A proline in a surface loop of mycothiol acetyltransferase, the target of this study, marked a site where short aliphatic side chains lay among exposed backbone groups. A 69-residue minibinder was modelled against it. All structures were computed rather than measured, as was every verdict on whether a mutation helped, harmed or spared binding.

Target sequence: MAQHPSSTARVRLQVRTDADLGGLADLWVASWQEAMPEIDFLARAAWFLDRLRALEAAGSVTICAFDGSDRLLGFVSFDPAAAYLDQLAVAPEAKGSGTASLLLNEVRRLAPSGLTLDVNQDNARALRFYEREGFEKVAEGTNPRSGLKTWRLRSS

Starting binder sequence: MIIYLKDVVKFLKKNKIKFKKRLGGKIKAVLLVYYKGYLYILFFERKDPDGSDDDFILIVVASIPSPKN

Backbone model:
């Protein structure tokens, strides 16, 4: 028999609660601090939470992934009306576990007409990830905050 | 059966169910409905970009657990 019984370190997906905000900020800082060690993301944690709340007030949804011990593994924030993915982050210790794909696939299920997002052109790791996940480059742009060049990606 | 955005909104208001309404450009609308531990995302479309909000009809519903109703 080739198939193993599905065991599961079952990852649980659910909309964030207010109790999750601290863990979300910590995860965001940890994930970006690893990727961009020259930037002090701890100093930007308040901005992140303000942005998250502003996105949610405008209709975005934040979904968390938890392991069986209720540890926060990652999160995704997206706007269902715009079909736009704003953030996808995974805790450093959960990288390579499939958590990013799981969160992305949940949003694709929740956004039935497709999904777009923007990635900085110099972020090779993210570009490889989204291309593996079936996203295609459809336009160039500029990050309105940083001025950095971006690719607009679309789920095919 | 055709389900109209205006009728769903009227029902939610009458029953005091928490929701948010958002437009997705000129031909799409979304209701985010929080009910009994779930978020339901209701997607509506209309054909005429200059049409009335009364023209939006339900296309698909998705849901995800959302603790704290």
């Amino acid at each position: 028999m080739a198939q193993h019984p599905s065991s599961t370190a079952r990852v649980r997906l659910q909309v964030r609660t207010d109790a999750d905000l601290g863990g979300l900020a910590d995860l965001w800082v940890a994930s970006w601090q690893e990727a961009m060690p020259e930037i002090d993301f701890l100093a930007r944690a308040a901005w992140f939470l303000d942005r998250l709340r502003a996105l949610e007030a405008a209709g975005s949804v934040t979904i968390c992934a938890f392991d069986g011990s209720d540890r926060l593994l990652g999160f995704v924030s997206f706007d269902p009306a715009a079909a736009y993915l704003d953030q996808l982050a995974v805790a450093p210790e959960a990288k390579g576990s499939g958590t990013a794909s799981l969160l992305l696939n949940e949003v694709r299920r929740l956004a039935p007409s497709g999904l777009t997002l923007d990635v900085n052109q110099d972020n090779a790791r993210a570009l490889r990830f989204y291309e593996r996940e079936g996203f295609e480059k459809v336009a160039e742009g500029t990050n309105p905050r940083s001025g950095l060049k971006t690719w607009r990606l679309r789920s095919s | 059966m055709i389900i109209y955005l205006k009728d769903v909104v009227k029902f939610l208001k009458k029953n005091k169910i928490k929701f948010k309404k958002r437009l997705g450009g000129k031909i799409k609308a979304v209701l985010l409905v929080y009910y009994k531990g779930y978020l339901y995302i209701l997607f509506f479309e209309r054909k005429d970009p200059d049409g009335s909000d009364d023209d939006f009809i339900l296309i698909v519903v998705a849901s995800i657990p959302s603790p704290k109703n």

The proline, target P80, lay against the binder's strands, as did target V15, V61 and L110. Each design was made from the running best, initially the starting binder, and compared with it. Mutations always refer to the binder.

## Design 1: V60E

Binder V60, in the fourth strand, rested against target P112. It seemed from the prediction that the V60E variant bound about as strongly as the running best, and it was not kept. Glutamate still met P112, probably through its methylene groups, while binder F43 lost contact with target L110 at no evident cost.

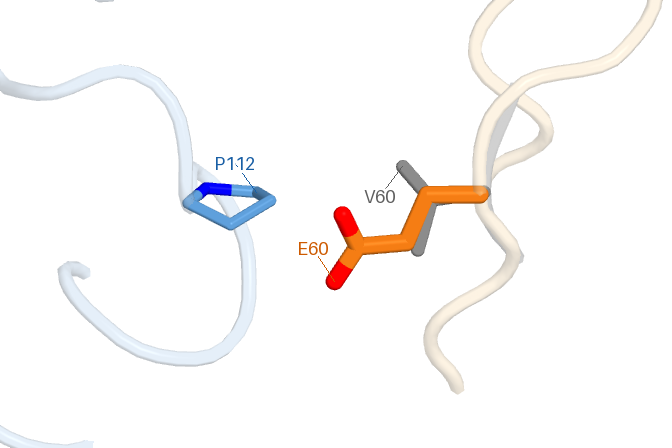
V60E beside target P112, with the old side chain in gray, the new one in orange and target residues in blue. Dashes in these pictures mark polar contacts in a single prediction; some don't hold up in repeat predictions, and the text doesn't count them.

## Design 2: I41A+S66E

Binder I41, in the third strand, lay against target P80 and L110, and binder loop residue S66 touched target V15. When it came to I41A+S66E, predicted binding got much worse, and the pair was dropped. No reliable placement of the binder emerged. Lost hydrophobic bulk at 41 or a new charge beside V15 could have been responsible.

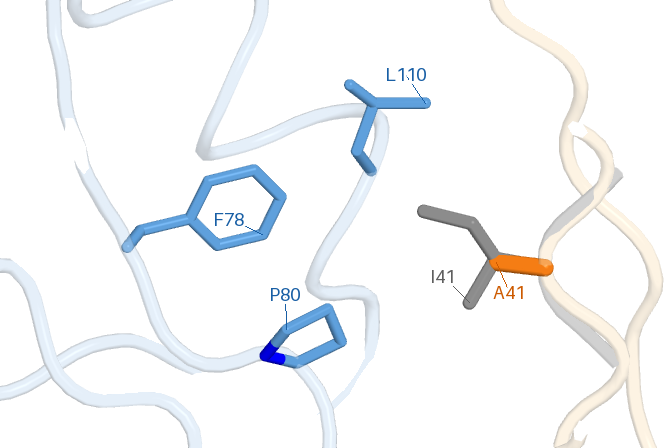
I41A, laid onto the earlier design's pose, with target F78, P80 and L110.

## Design 3: R22F+L32I

Binder R22, in the first strand, hydrogen-bonded to the backbone of target A57 and A58 and leaned on A58 and G59. Binder L32, in the second strand, contacted target G59 and V61. Our calculations indicated that R22F+L32I disfavored complex formation, and it was set aside. Phenylalanine still covered A58 and G59 but could not donate hydrogen bonds, and isoleucine only grazed G59 and V61. Either loss may have mattered.

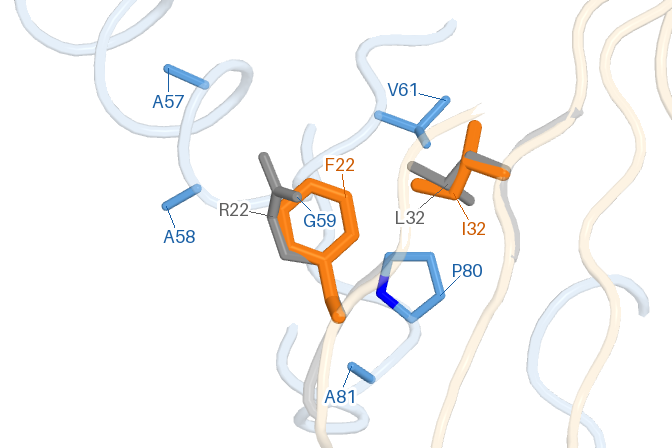
R22F+L32I with target A57, A58, G59, V61, P80 and A81.

## Design 4: I64R

Binder I64, in the fourth strand, nestled among target Q14, I63, E106 and L110. In the I64R variant, the predicted association was far weaker than in the running best, so isoleucine stayed. The calculation settled on no trustworthy arrangement of the complex. Although E106 offered an opposite charge, the hollow lined by I63 and L110 probably suited a compact hydrocarbon better than a long, charged side chain.

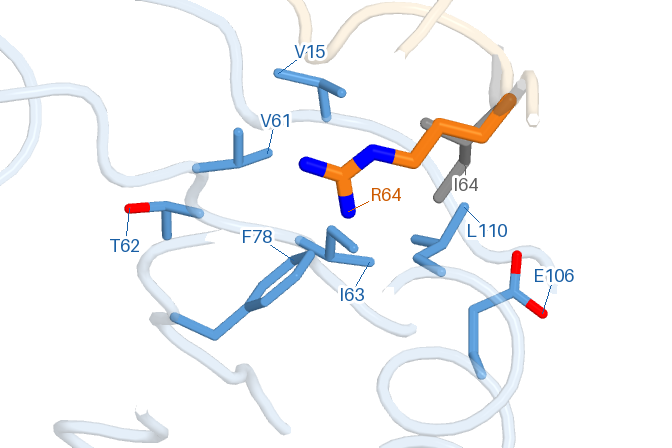
I64R, laid onto the earlier design's pose, with target residues including I63, E106 and L110.

## Design 5: L39F

Binder L39, in the third strand, sat against target V15 and V61. In our computational screen, L39F was predicted to weaken binding greatly, and it was rejected. The ring reached the same valines, but its neighbors rearranged: binder L32 shifted from target V61 to P80, binder V30 left P80, and binder R22 left target G59. Phenylalanine was probably too bulky for the space.

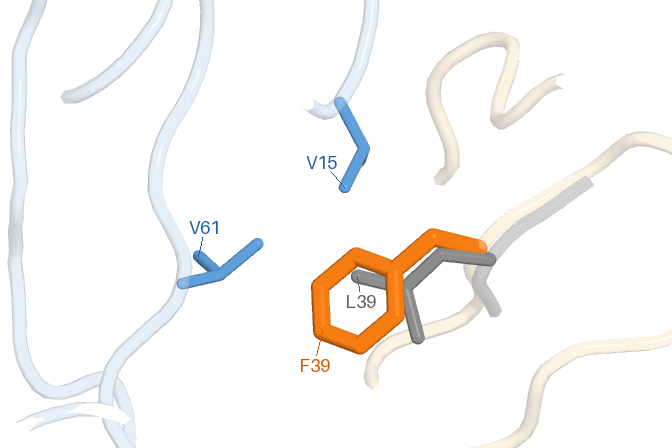
L39F with target V15 and V61.

## Design 6: R22M+L32V

Binder R22 bonded to the backbone of target A57 and A58, while binder L32 covered target G59 and V61. The R22M+L32V variant seemed, in the model, to bind far less strongly than the running best and was discarded. Methionine lay against target G59 and A81 without hydrogen bonding, and valine merely brushed target G59 and P80. As in design 3, lost polar bonds and looser packing were both plausible causes.

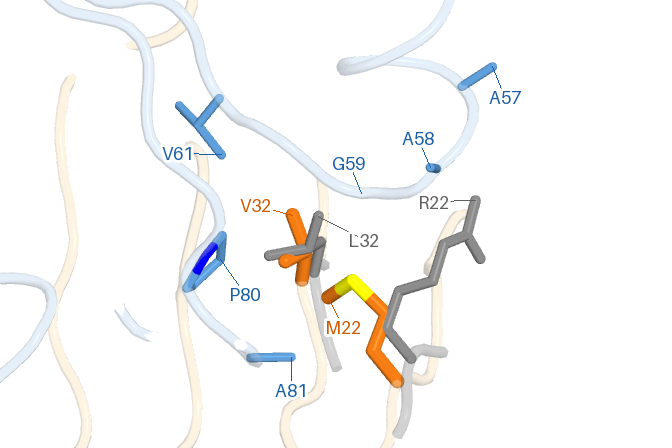
R22M+L32V with target A57, A58, G59, V61, P80 and A81.

## Design 7: L39Q

L39Q put an amide where the binder's leucine met target V15 and V61. With this mutation, computed binding got much worse, and leucine was retained. The binder could not be placed with any certainty. Glutamine is close to leucine in size, so polarity was the likely problem: valine side chains offer an amide no hydrogen bonds to replace those it makes with water.

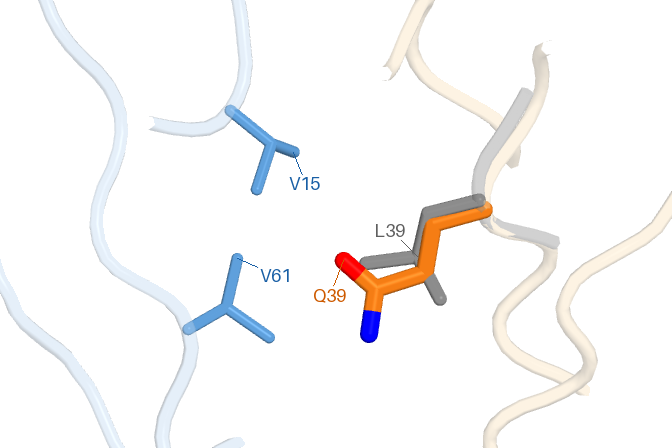
L39Q with target V15 and V61.

## Design 8: L32Q+Y35F

Binder L32 contacted target G59 and V61, whereas binder Y35, in the same strand, had no consistent target contact. Our calculations indicated that L32Q+Y35F favored complex formation, and it became the running best.

Glutamine hydrogen-bonded to the backbone of G59 and lay against target P80, while F35 stayed clear of the target. Binder R22 gave up its bond to target A57 and its packing against A58 and G59, but gained a salt bridge with target D79 and contact with A81. The new polar pairings plausibly explained the gain, although neither mutation was tested alone.

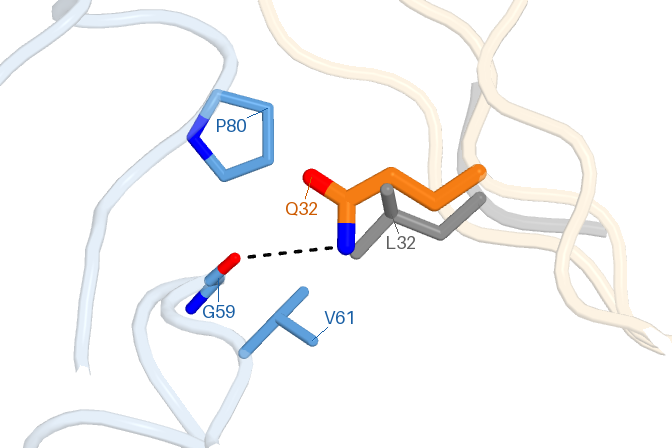
L32Q with target G59, V61 and P80.

## Design 9: R22D+N69F

Binder R22 now bonded to the backbone of target A58, paired with D79 and touched A81. The binder's terminal N69 lay against target T17 and D18 and hydrogen-bonded to the D18 backbone. In the R22D+N69F variant, the modelled interaction was far weaker than in the running best, and the pair was dropped.

Aspartate only skimmed target A58, G59 and A81, and phenylalanine kept the packing at 69 without the hydrogen bond. Binder K20 moved its backbone bond from target E56 to A57. Replacing the partner of D79 with a like charge was probably costly, though N69F may have contributed.

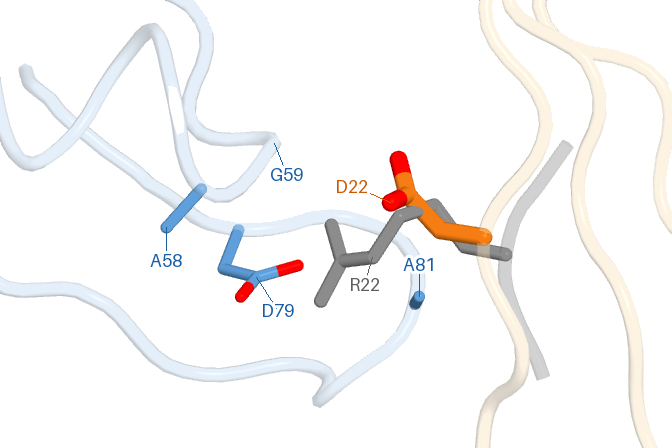
R22D with target A58, G59, D79 and A81.

## Design 10: L23A+Q32F

Binder L23, in the first strand, made only glancing contact with target A81, while binder Q32 bonded to target G59 and touched P80. In our screen, L23A+Q32F was predicted to weaken binding sharply and was not adopted. Alanine remained marginal, and phenylalanine met target V61 and P80 but lost the G59 bond. Binder K20 also released target E56, and binder I41 and F43 left target L110. The ring may have displaced the sheet, although L23A could have affected the fold.

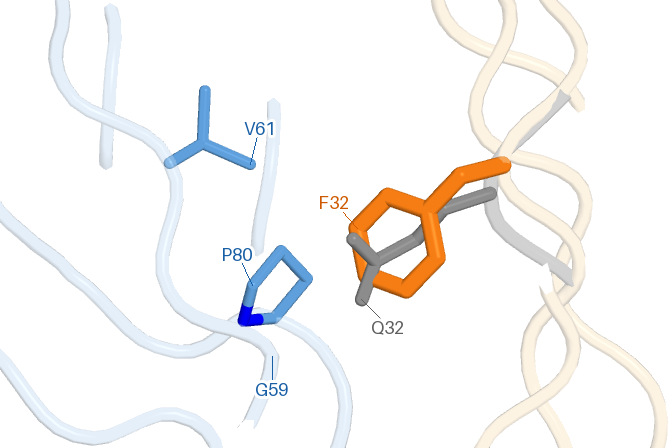
Q32F with target G59, V61 and P80.

## Design 11: V30S+S63D

Binder V30, in the second strand, rested on target P80 and A81, and binder S63, in the fourth, hydrogen-bonded through its backbone to target R109. It seemed that the V30S+S63D variant bound much less strongly in the model, so the running best stood. Aspartate kept the backbone bond but formed no salt bridge with R109. Serine scarcely reached A81, and both it and binder Q32 lost P80. Reduced cover of the proline was a plausible cause, though aspartate is also a poor strand former.

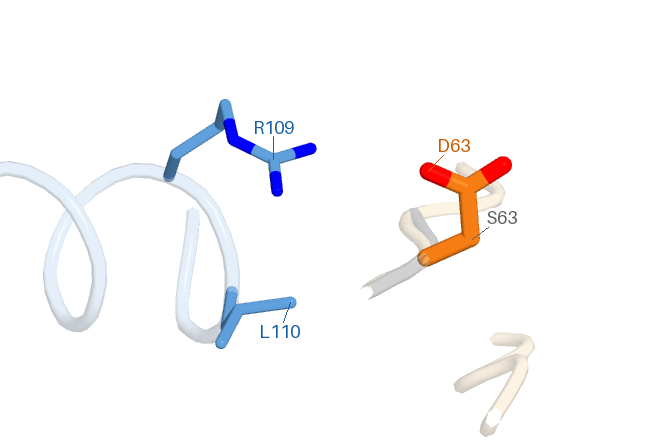
S63D with target R109 and L110.

## Design 12: Q32N+N69Y

Binder Q32 engaged target G59 and P80, and binder N69 engaged target T17 and D18. When it came to Q32N+N69Y, predicted binding got far worse, and neither mutation was kept. Asparagine, a methylene shorter than glutamine, preserved the G59 bond but missed P80. Tyrosine touched T17 but lost D18, and binder K20 lost its bond to target E56. The cost may have been shared between the mutations.

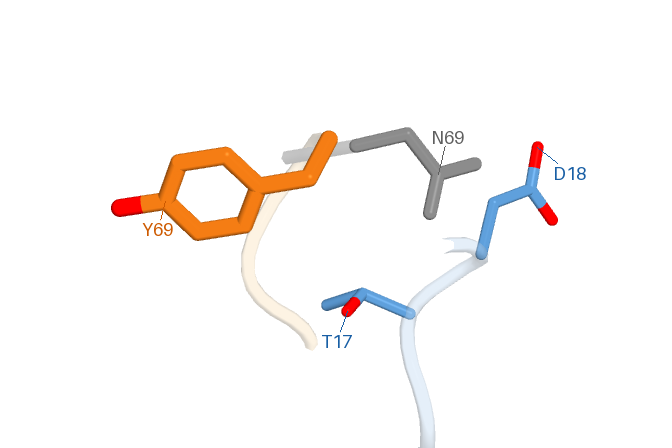
N69Y with target T17 and D18.

## Design 13: V60M+N69R

Binder V60 touched target P112, and binder N69 lay along target T17 and D18. Our calculations indicated that V60M+N69R disfavored complex formation, and it was set aside. Methionine still met P112, but binder F43 and A62 left target L110. Arginine formed a salt bridge with D18 in place of asparagine's packing and backbone bond. An exposed ion pair may have been poor compensation, although V60M could also have been responsible.

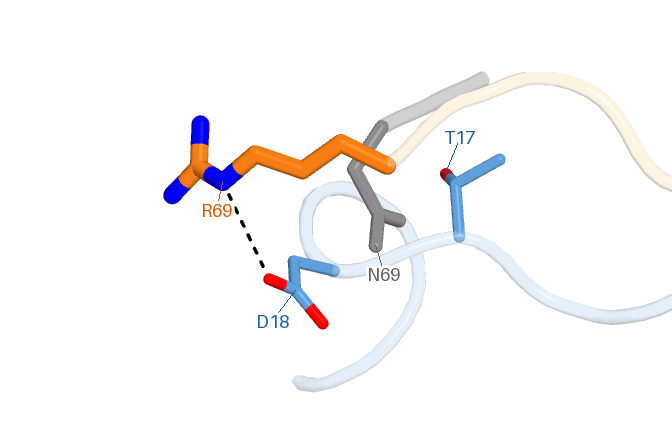
N69R with target T17 and D18.

## Design 14: L39A

L39A shortened the binder leucine that spanned target V15 and V61. In this variant, the computed association was far weaker than in the running best, and it was rejected. Alanine hardly reached V15 and lost V61, presumably leaving a gap. Together with L39F and L39Q, this suggested that the position needed both leucine's size and its nonpolar character.

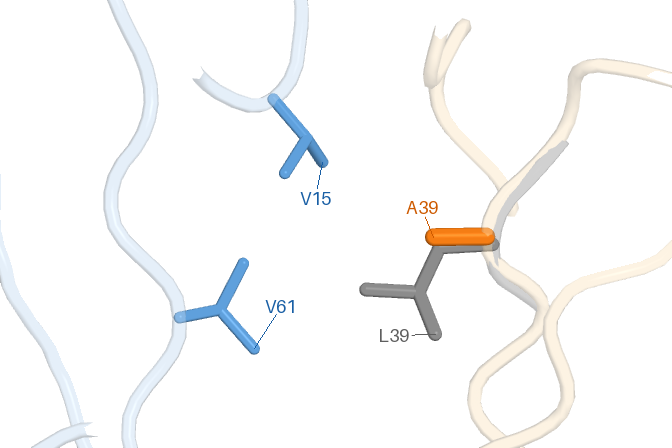
L39A with target V15 and V61.

## Design 15: F43L+S66N

Binder F43, in the third strand, contacted target L110 and P112, and binder S66 touched target V15. In our screen, F43L+S66N was predicted to weaken binding and was not kept. Asparagine maintained the V15 contact, but leucine reached only P112, and binder I64 also lost L110. Since F43 had left L110 harmlessly in design 1, the change at I64 may have mattered more. Neither mutation could be singled out.

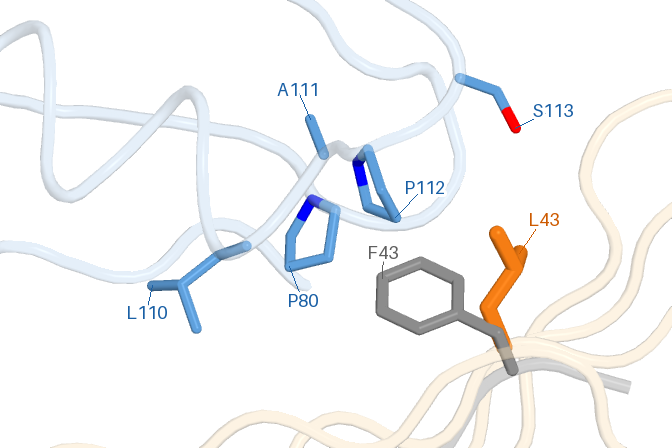
F43L with target P80, L110, A111, P112 and S113.

## Design 16: N69Y

Binder N69 touched target T17 and D18 and bonded to the D18 backbone. The N69Y variant was predicted to bind less strongly than the running best, so asparagine stayed. Tyrosine retained only T17, and binder F43 left target L110. Every replacement at 69 had lost the backbone bond, suggesting that the small amide was useful there. The larger drop in design 12 implied an additional cost from Q32N.

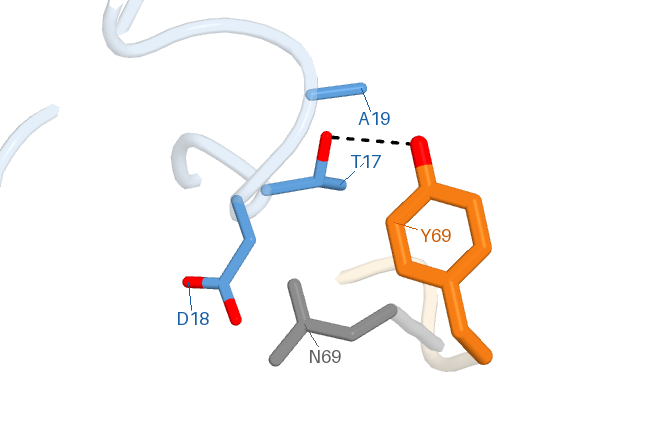
N69Y with target T17, D18 and A19.

## Design 17: A62V

Binder A62, in the fourth strand, rested against target L110. With A62V, predicted binding got better, and this design became the running best. Valine kept the L110 contact, while binder F43 lost it. No new partner appeared to explain the gain, but valine's extra methyl groups may have fitted the leucine more snugly, and its branched side chain may have steadied the strand.

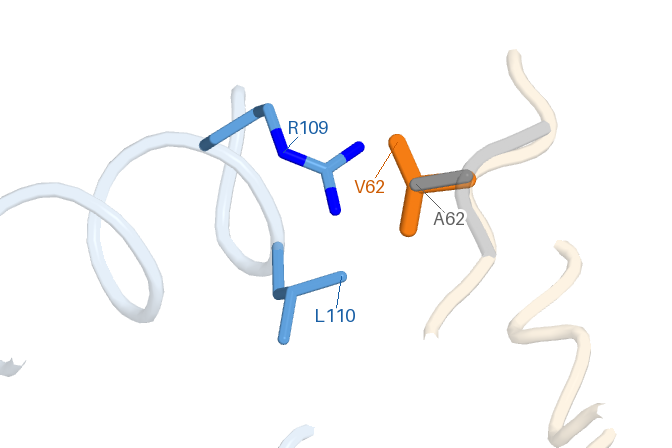
A62V with target R109 and L110.

## What the target asked of a binder

The best design overall carried L32Q+Y35F+A62V. It was predicted to bind far better than the starting binder, with a confidently modelled interface.

Final binder sequence: MIIYLKDVVKFLKKNKIKFKKRLGGKIKAVLQVYFKGYLYILFFERKDPDGSDDDFILIVVVSIPSPKN

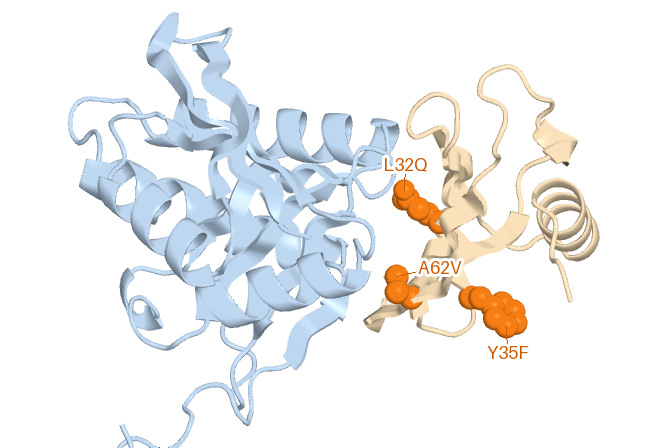
The final complex, with the target in pale blue, the binder in pale orange and the side chains that differ from the start as orange spheres.

The predictions favored closely fitted aliphatic side chains at the center: binder L39 against target V15 and V61, binder I64 beside target I63 and L110, and binder V62 on L110. Binder V30 and I41 covered target P80, and binder F43 met target P112, though these positions were changed only in pairs.

At the rim, the predictions favored polar side chains of suitable reach. Binder Q32 bonded to target G59 while touching P80, binder R22 joined target A58 and D79, and binder N69 bonded to the backbone of target D18. Hydrogen bonds from binder K20, S63 and P65 to target E56, R109 and V15, respectively, completed the interface. Binder position 60 tolerated glutamate.

The predictions argued against a larger, smaller or polar residue at binder position 39, arginine at 64 and tyrosine at 69. Less directly, they disfavored removing arginine at 22, replacing glutamine at 32 with a shorter or aromatic residue, and thinning the hydrophobic cover of target P80.